# An antibody Fv against an AlpA family phage regulatory protein

Target sequence: MNINDNYMSWDEVCVVVGRCKSTVWRWVDKGAFPKPKRRQVDGLFIGFNRKEVEYYCRTGENPNLAEPKVK

Starting Fv: VH: EVQLVESGGGLVQPGGSLRLSCAASGFTFSDKNMNWVRQAPGKGLEWVGEIRSYLMPYTTHYAESVKGRFTISRDDSKNSLYLQMNSLKTEDTAVYYCARLIARSSGSKNERDRIAPWGQGTTVTVSS VL: DIVMTQTPLSLSVTPGQPASISCKSSQSLDLGGEYSFLNWVLQKPGQSPQRLIYEVSKRDSGVPDRFSGSGSGTDFTLKISRVEAEDVGVYYCMQLYELHTFGQGTKLEIK

This is the structural model for those sequences.
């Protein structure tokens, strides 16, 4: 997949964090790692926000916001 | 209920040692970075240091004013954060808070994980 | 270390009047132009600090809409549109871009 400078592929993320995809996916699922961006219309995988991943790598914090709960 | 409770404060002489504890409850502690912040009487807040979660793993960082004298540790099985303070100085007199300092809401679906709690604080007095 | 500088350090306000607190950082707190790592913390008299505003402008749960935050880069502002008696306390800005640093605090009093 071709990713512009703003986004990272799964392969890039796995290299940067030194873990396999299944481990990173578990982190995403529990909210410990930034979730990837997907195109709204069809759900196409765009990638991980590079700056969010860099922030995570520097700080250990997920800068990604959970969606607000609807009341 | 998300809660942080500090303990272990007291009166100690300069050069002495003291160990503070912080008990966490109501959120998933093991994958959260944790911080100590202090406040000298009549003064502002001063960050003391952090310990990262097992994900990073367990790396620590300290303010220059305490580096080499203070050690942060954690026991994830007890949901507990610790601050070992050695070679205490009168300047270390403060209320010590444990806190979860986060810039944004967590990406977690668990609402409790989005809370940035502070404890009630424990007082350390260093004087002769 | 990123230095955080608040002005003013003390503010005395007539109830119902607006208040404004400036916070400047020694380097940019932005991440990619989309995120800024600046929070506001309030410590009311006799209480522990608590987060008031996160991500520059987002109010924490239970924070009235008379509080608003703005800014980017190195310049940030907290405004209270109409100060009320329960707003007294010390307001701190805090950066979370590289470790953590607090401003000196701004004491808000009612006159």
């Amino acid at each position: 997949m071709n990713i512009n400078d703003n986004y990272m592929s799964w392969d890039e993320v796995c290299v940067v964090v030194g873990r396999c995809k299944s481990t990173v996916w578990r982190w995403v699922d529990k909210g410990a790692f930034p979730k990837p961006k997907r195109r709204q219309v069809d759900g196409l995988f765009i990638g991980f926000n590079r700056k969010e991943v860099e922030y995570y790598c520097r700080t250990g914090e997920n800068p990604n916001l959970a969606e607000p709960k609807v009341k | 209920e998300v809660q942080l409770v500090e303990s272990g404060g007291g009166l100690v002489q300069p050069g002495g040692s003291l160990r503070l504890s912080c008990a966490a409850s109501g959120f998933t502690f093991s994958d959260k970075n944790m911080n100590w912040v202090r406040q000298a009487p009549g003064k502002g807040l001063e960050w003391v240091g952090e310990i990262r979660s097992y994900l990073m793993p367990y790396t620590t960082h300290y303010a220059e004013s305490v580096k080499g004298r203070f050690t942060i540790s954690r026991d994830d099985s007890k949901n507990s954060l610790y601050l070992q303070m050695n070679s205490l100085k009168t300047e270390d007199t403060a209320v010590y808070y444990c806190a979860r300092l986060i810039a944004r809401s967590s990406g977690s679906k668990n609402e409790r994980d989005r809370i940035a709690p502070w404890g009630q604080g424990t007082t350390v007095t260093v004087s002769s | 270390d990123i230095v955080m500088t608040q002005t003013p350090l003390s503010l005395s306000v007539t109830p119902g009047q607006p208040a404004s607190i400036s916070c400047k950082s020694s380097q940019s707190l932005d991440l990619g132009g989309e995120y800024s790592f600046l929070n506001w913390v309030l410590q009311k008299p006799g209480q522990s600090p608590q987060r008031l505003i996160y991500e520059v402008s987002k109010r924490d749960s239970g924070v009235p809409d008379r509080f608003s935050g703005s800014g980017s880069g190195t310049d940030f502002t907290l405004k209270i549109s109409r100060v009320e008696a329960e707003d007294v306390g010390v307001y701190y800005c805090m950066q979370l871009y590289e470790l953590h640093t607090f401003g000196q605090g701004t004491k808000l009093e009612i006159k």

The site on the AlpA family protein centred on a helical stretch from Lys51 to Thr59 and the loop after it, together with Arg19, Trp27, Lys30 and Ala32. Antibody residues are marked HC (heavy chain) or LC (light chain) and numbered sequentially along each chain; unmarked residues belong to the target.

All structures and effects on binding were inferred by computation, and none was measured. The starting Fv, which could not be placed reliably on the target, served as the first lead.

## Round 1: LC Glu34→Val

This replacement exchanged an acid in CDR-L1, whose contacts were unknown, for a small hydrophobic side chain. Predicted affinity was essentially unchanged, and the starting Fv remained the current lead. Neither version had a dependable binding mode to interpret.

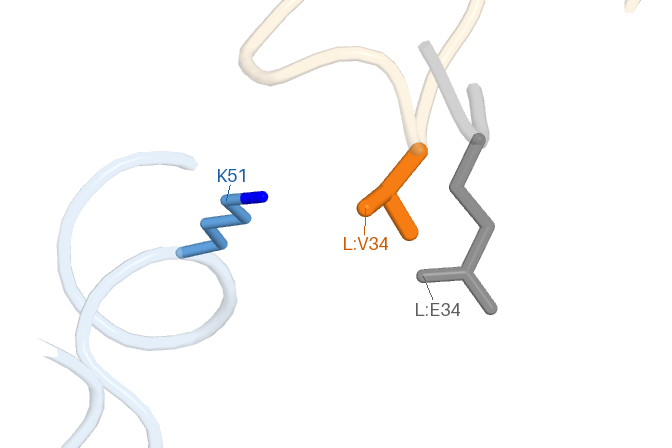
LC Glu34→Val near target Lys51, with the old binder overlaid on the new pose, the old side chain gray, the new one orange and the target blue. Throughout, dashed lines are the polar contacts of just the one model drawn; the text follows the consensus of the predictions, so the two can differ.

## Round 2: HC Asn33→Gln/Arg52→Gln/Ser106→Ile/LC Gly32→Tyr

All three HC CDRs and CDR-L1 changed at positions with no assignable contacts. The variant was expected to be a weaker binder and was dropped. Its placement was also uncertain, so no cause could be singled out.

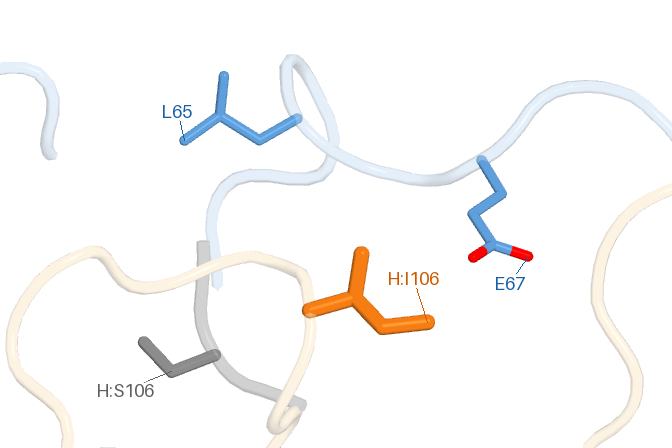
HC Ser106→Ile near target Leu65 and Glu67, with the old binder overlaid on the new pose.

## Round 3: HC Asn33→Pro/Leu55→Met

An amide in CDR-H1 became a rigid ring, and a branched side chain in CDR-H2 became a flexible one; neither old residue had known partners. The pair was predicted to stabilize the complex and entered the current lead.

A defined binding mode emerged. HC Pro33 rested against Gly60 and Glu61, while HC Met55 lay among Trp27, Ala32 and Tyr56. Methionine adapts well to aromatic surfaces, and proline may fit the backbone exposed at a glycine, but their contributions were not separated here.

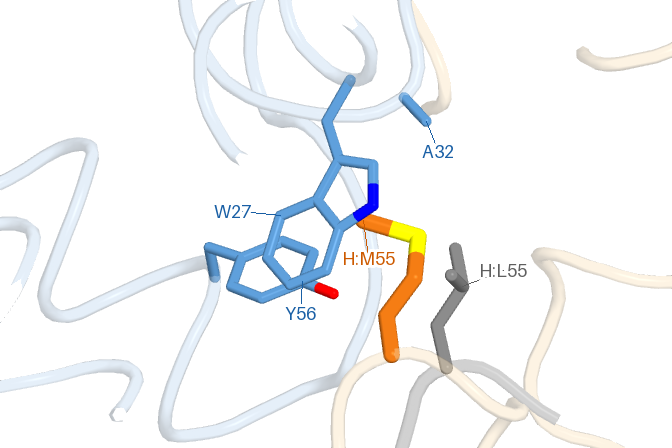
HC Leu55→Met with target Trp27, Ala32 and Tyr56.

## Round 4: HC Pro33→His/Ile102→Arg

HC Pro33 had contacted Gly60 and Glu61, and HC Ile102 in CDR-H3 had contacted Thr59 and Glu61. Replacing both was expected to hurt, and the current lead stood. The variant no longer docked convincingly, perhaps because two larger polar groups crowded the same stretch of target.

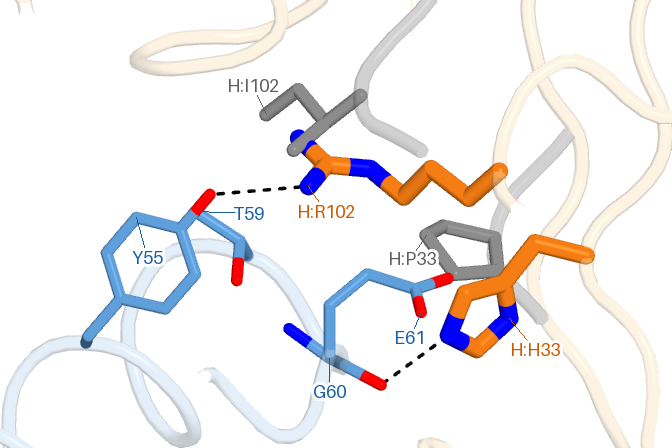
HC Pro33→His/Ile102→Arg with target Tyr55, Thr59, Gly60 and Glu61.

## Round 5: HC Met56→Lys

HC Met56 in CDR-H2 had lain against Tyr56 and Cys57. With lysine, predicted affinity was lower, so methionine stayed. No reliable contacts could be assigned. Lysine has a similar reach, but its charge was probably costly against this largely nonpolar patch.

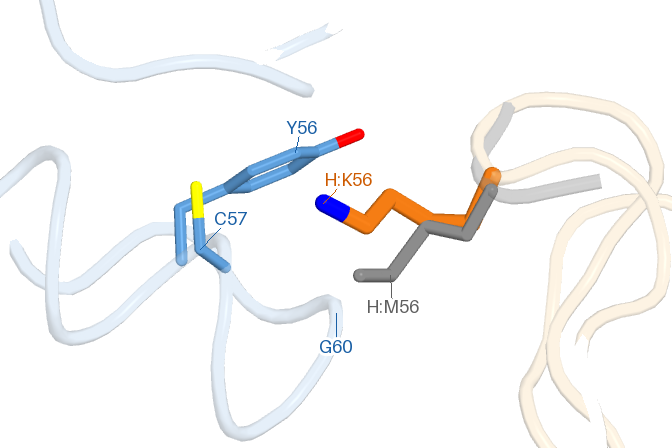
HC Met56→Lys with target Tyr56, Cys57 and Gly60.

## Round 6: HC Pro57→Ser

The neighbouring HC Pro57 had only grazed Arg19. Serine was expected to help and was carried forward. Its contact with Arg19 was just as marginal, leaving the gain unexplained, although release from proline's backbone constraint may have let CDR-H2 settle.

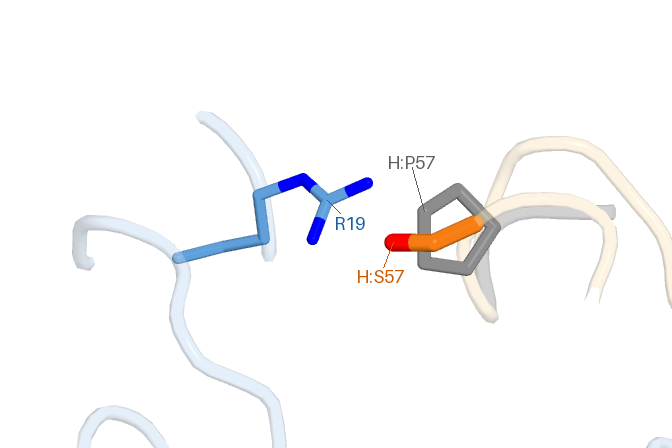
HC Pro57→Ser with target Arg19.

## Round 7: HC Ile102→Arg

HC Ile102, which sat against Thr59 and Glu61, was now replaced alone. The change was predicted to destabilize the complex and was discarded.

Arginine touched the same residues but formed no salt bridge with Glu61. Meanwhile HC Asp31 lost contact with Ala32, and HC Ser106 lost its packing and hydrogen bond with Asn64. Accommodating the longer side chain apparently disturbed other parts of the interface.

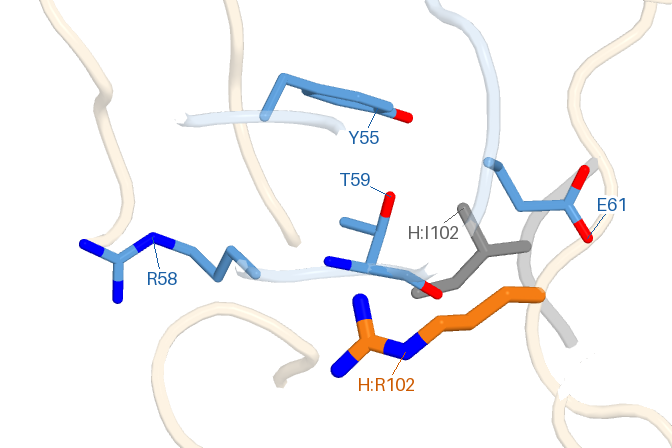
HC Ile102→Arg with target Tyr55, Arg58, Thr59 and Glu61.

## Round 8: HC Asp31→Phe/Ser57→Ala/Gly107→Asn/LC Tyr35→Trp

HC Asp31 had touched Ala32, and LC Tyr35 had nestled against Lys51, Tyr55 and Pro63. HC Ser57 had merely brushed Arg19, as HC Gly107 had Gly31, Asn62 and Asn64. The combination was expected to be a weaker binder and was set aside. Its orientation became uncertain; added bulk was a plausible cause, though no single replacement could be blamed.

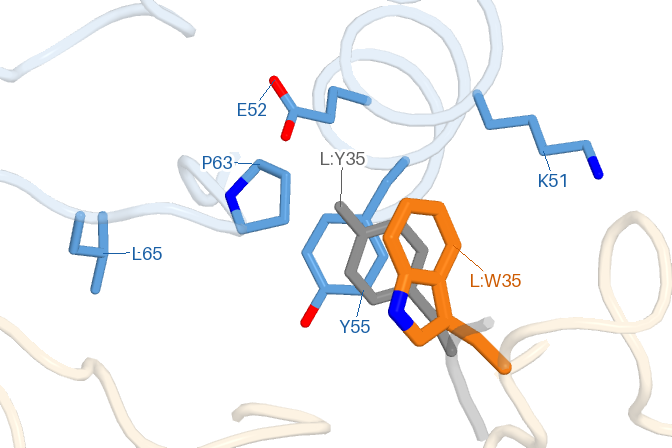
LC Tyr35→Trp with target Lys51, Glu52, Tyr55, Pro63 and Leu65.

## Round 9: HC Asp31→Asn/Arg114→Gly/LC Asp30→Leu/Gly32→Ser

HC Asp31 had contacted Ala32, and HC Arg114 had skimmed Pro68. LC Asp30 had no steady partner, while the LC Gly32 backbone had hydrogen-bonded to Lys51. Predicted affinity was higher, and all four replacements joined the current lead.

LC Ser32 now lay against Lys51 and hydrogen-bonded to Glu54. HC Asn31 still touched Ala32, HC Gly114 grazed Leu65, and LC Leu30 remained unengaged. Elsewhere, LC Glu34 gained a salt bridge with Lys51, LC Leu31 reached Arg58, and HC Met56 reached Gly60. Hydrogen bonds were lost from HC Arg52 to Cys57, HC Tyr54 to Lys30, and HC Ser106 to Asn64. A better fit of CDR-L1 along the helix may have outweighed those losses, but the credit belonged to the set.

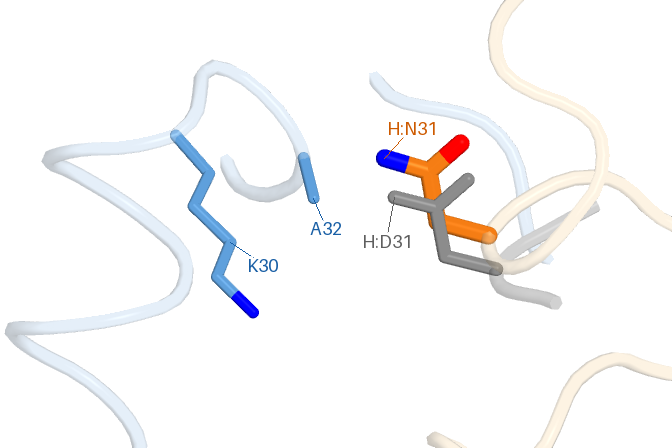
HC Asp31→Asn with target Lys30 and Ala32.

## Round 10: HC Arg100→Ser

HC Arg100 in CDR-H3 had formed a salt bridge with Glu61. Serine was predicted to destabilize the complex severely, and arginine was retained. No trustworthy binding mode remained, suggesting that this charge pair, which a short neutral side chain cannot supply, anchored the interface.

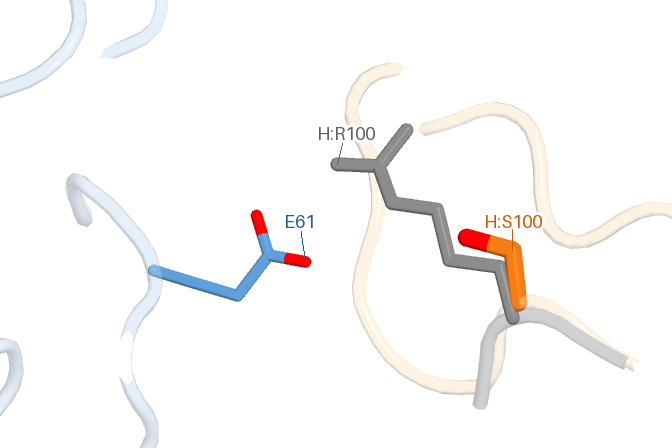
HC Arg100→Ser near target Glu61, with the variant overlaid on the earlier pose.

## Round 11: LC His100→Lys

LC His100 in CDR-L3 had made no persistent contact with the target. The lysine variant was expected to be a stronger binder and became the current lead. Lysine found no steady partner either, so the contacts did not explain the gain.

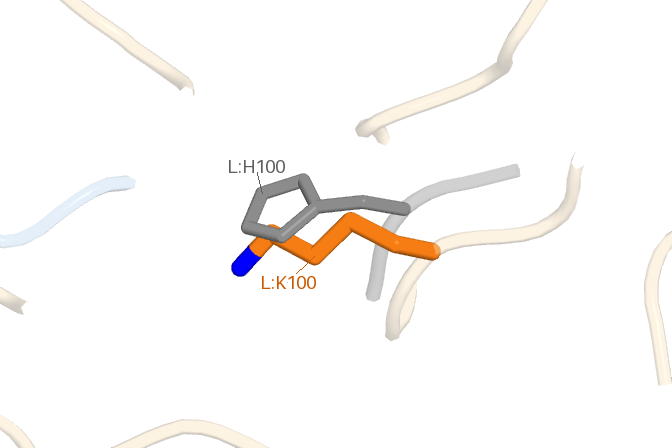
LC His100→Lys, with no target residue close enough to be drawn.

## Round 12: HC Arg52→Asn/LC Ser32→Asp

HC Arg52 in CDR-H2 had hydrogen-bonded to the Arg58 backbone and leaned on Thr59; LC Ser32 had engaged Lys51 and Glu54. Predicted affinity was far lower, and neither replacement was kept.

The antibody shifted on the target. HC Asn52 bonded to the Gly60 backbone, while LC Asp32 stayed against Lys51 but bonded to Asn49. HC Met56 lost Gly60, and HC Ile102 lost both Thr59 and Glu61. Asparagine's shorter reach, repulsion between the new acid and Glu54, or both could have driven the shift.

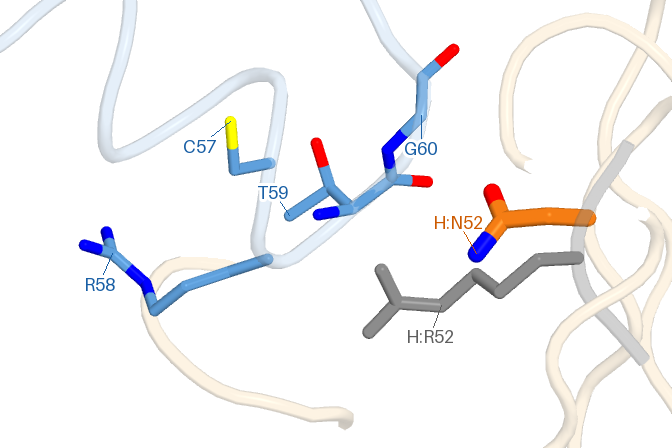
HC Arg52→Asn with target Cys57, Arg58, Thr59 and Gly60.

## Round 13: HC Arg52→Gln/Ser57→Arg

HC Arg52 had held Arg58 and Thr59, and HC Ser57 had by now acquired a hydrogen bond to Arg19. The replacements were expected to hurt and were not adopted.

HC Gln52 bonded to the Thr59 backbone, and HC Ile102 lost contact with that residue. HC Arg57 bonded to the backbones of Val17 and Gly18 but lay against the like-charged Arg19. Repulsion and lost packing may each have offset the new bonds.

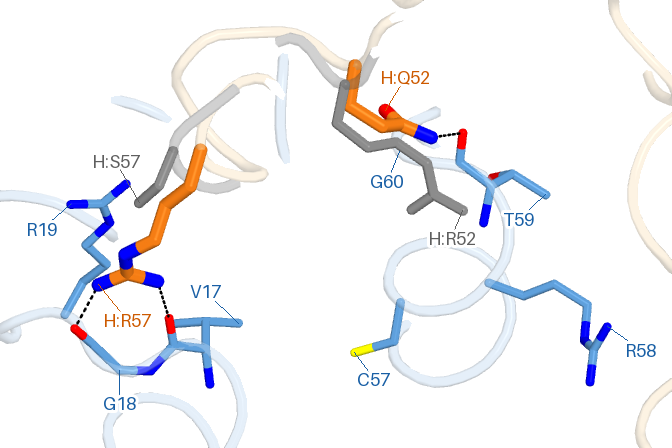
HC Arg52→Gln/Ser57→Arg with target Val17, Gly18, Arg19 and Cys57 to Gly60.

## Round 14: HC Met56→Leu

HC Met56 had spanned Tyr56, Cys57 and Gly60. The leucine variant was expected to be a much weaker binder, so methionine stayed.

Leucine retained Tyr56 and Cys57 but missed Gly60, and HC Ile102 parted from Thr59, although HC Arg52 regained its bond to the Cys57 backbone. Together with round 5, this suggested a need for a side chain both nonpolar and slender.

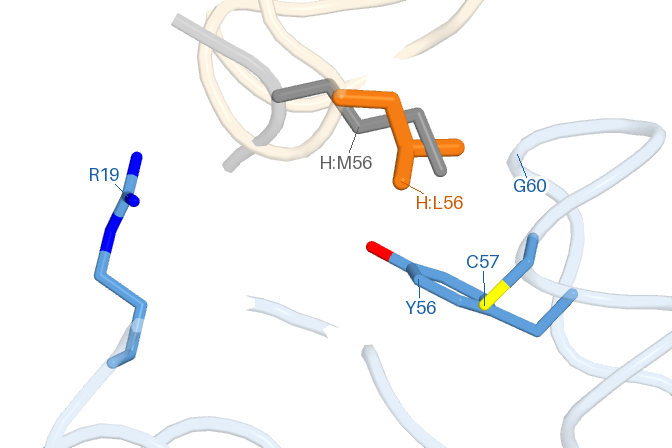
HC Met56→Leu with target Arg19, Tyr56, Cys57 and Gly60.

## Round 15: HC Pro33→Asn

This replacement restored the starting residue where proline had met Gly60 and Glu61. Predicted affinity was lower, and proline was kept.

Asparagine hydrogen-bonded to the Thr59 backbone, HC Ser105 reached Leu65, and LC Leu31 reached Tyr55. However, HC Asn31 lost Ala32, HC Met56 lost Cys57, and HC Ile102 lost Thr59. Proline thus appeared useful in its own right, perhaps by keeping the surrounding contacts aligned.

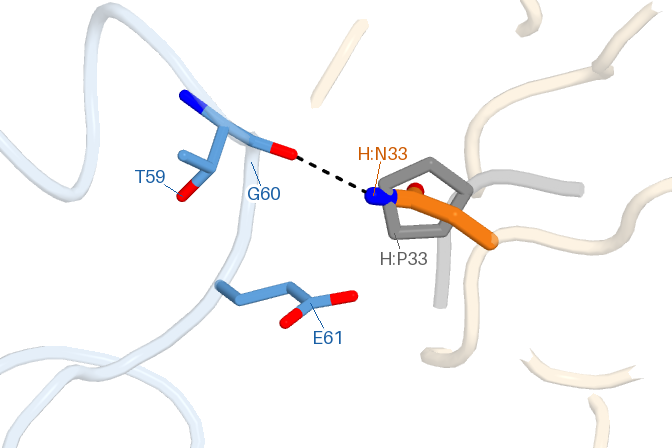
HC Pro33→Asn with target Thr59, Gly60 and Glu61.

## Round 16: LC Tyr35→Asp

LC Tyr35 in CDR-L1 had covered Lys51 and Tyr55. Aspartate was predicted to destabilize the complex greatly and was rejected. The antibody could no longer be positioned reliably; a small acid, even near a lysine, probably could not replace the broad aromatic surface.

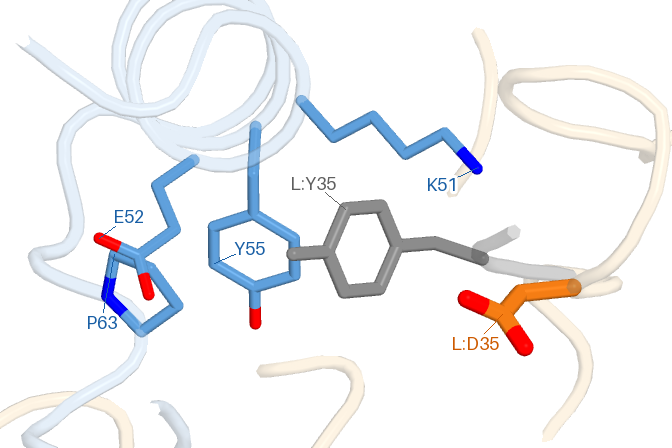
LC Tyr35→Asp near target Lys51, Glu52, Tyr55 and Pro63, with the variant overlaid on the earlier pose.

## The resulting design

The best design came from round 11 and carried HC Asp31→Asn/Asn33→Pro/Leu55→Met/Pro57→Ser/Arg114→Gly and LC Asp30→Leu/Gly32→Ser/His100→Lys. Its predicted affinity was far higher than that of the starting Fv, although its interface was modelled with only moderate confidence.

Final Fv: VH: EVQLVESGGGLVQPGGSLRLSCAASGFTFSNKPMNWVRQAPGKGLEWVGEIRSYMMSYTTHYAESVKGRFTISRDDSKNSLYLQMNSLKTEDTAVYYCARLIARSSGSKNERDGIAPWGQGTTVTVSS VL: DIVMTQTPLSLSVTPGQPASISCKSSQSLLLSGEYSFLNWVLQKPGQSPQRLIYEVSKRDSGVPDRFSGSGSGTDFTLKISRVEAEDVGVYYCMQLYELKTFGQGTKLEIK

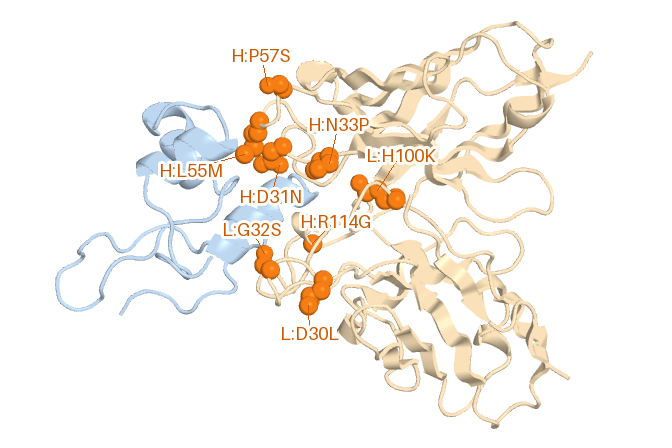
The whole final complex, with the target pale blue, the binder pale orange and side chains that differ from the start as orange spheres.

## What the target wants from a binder

Around the end of the helix, the predictions favored a positive charge at HC Arg100 for Glu61, compact nonpolar side chains at HC Pro33 and HC Ile102, and the flexible, uncharged HC Met56. HC Arg52 reached the Arg58 backbone, HC Met55 covered Trp27, Ala32 and Tyr56, and the small polar HC Ser57 suited Arg19, though only the last of these was tested alone.

Along the helix, they favored the aromatic LC Tyr35 against Lys51 and Tyr55, accompanied by LC Ser32 bonding to Glu54. The salt bridge from LC Glu34 to Lys51 went untested once it had formed, as did the contacts of LC Phe37 and LC Tyr97 around Arg58 and of HC Arg104 at Pro63.

The predictions argued against putting charge into the nonpolar contacts, branching at HC position 56, and shortening HC Arg100. Less certainly, they disfavored shortening HC Arg52 or placing like charges beside Arg19 or Glu54. New hydrogen bonds repeatedly failed to compensate when packing around Thr59 was lost.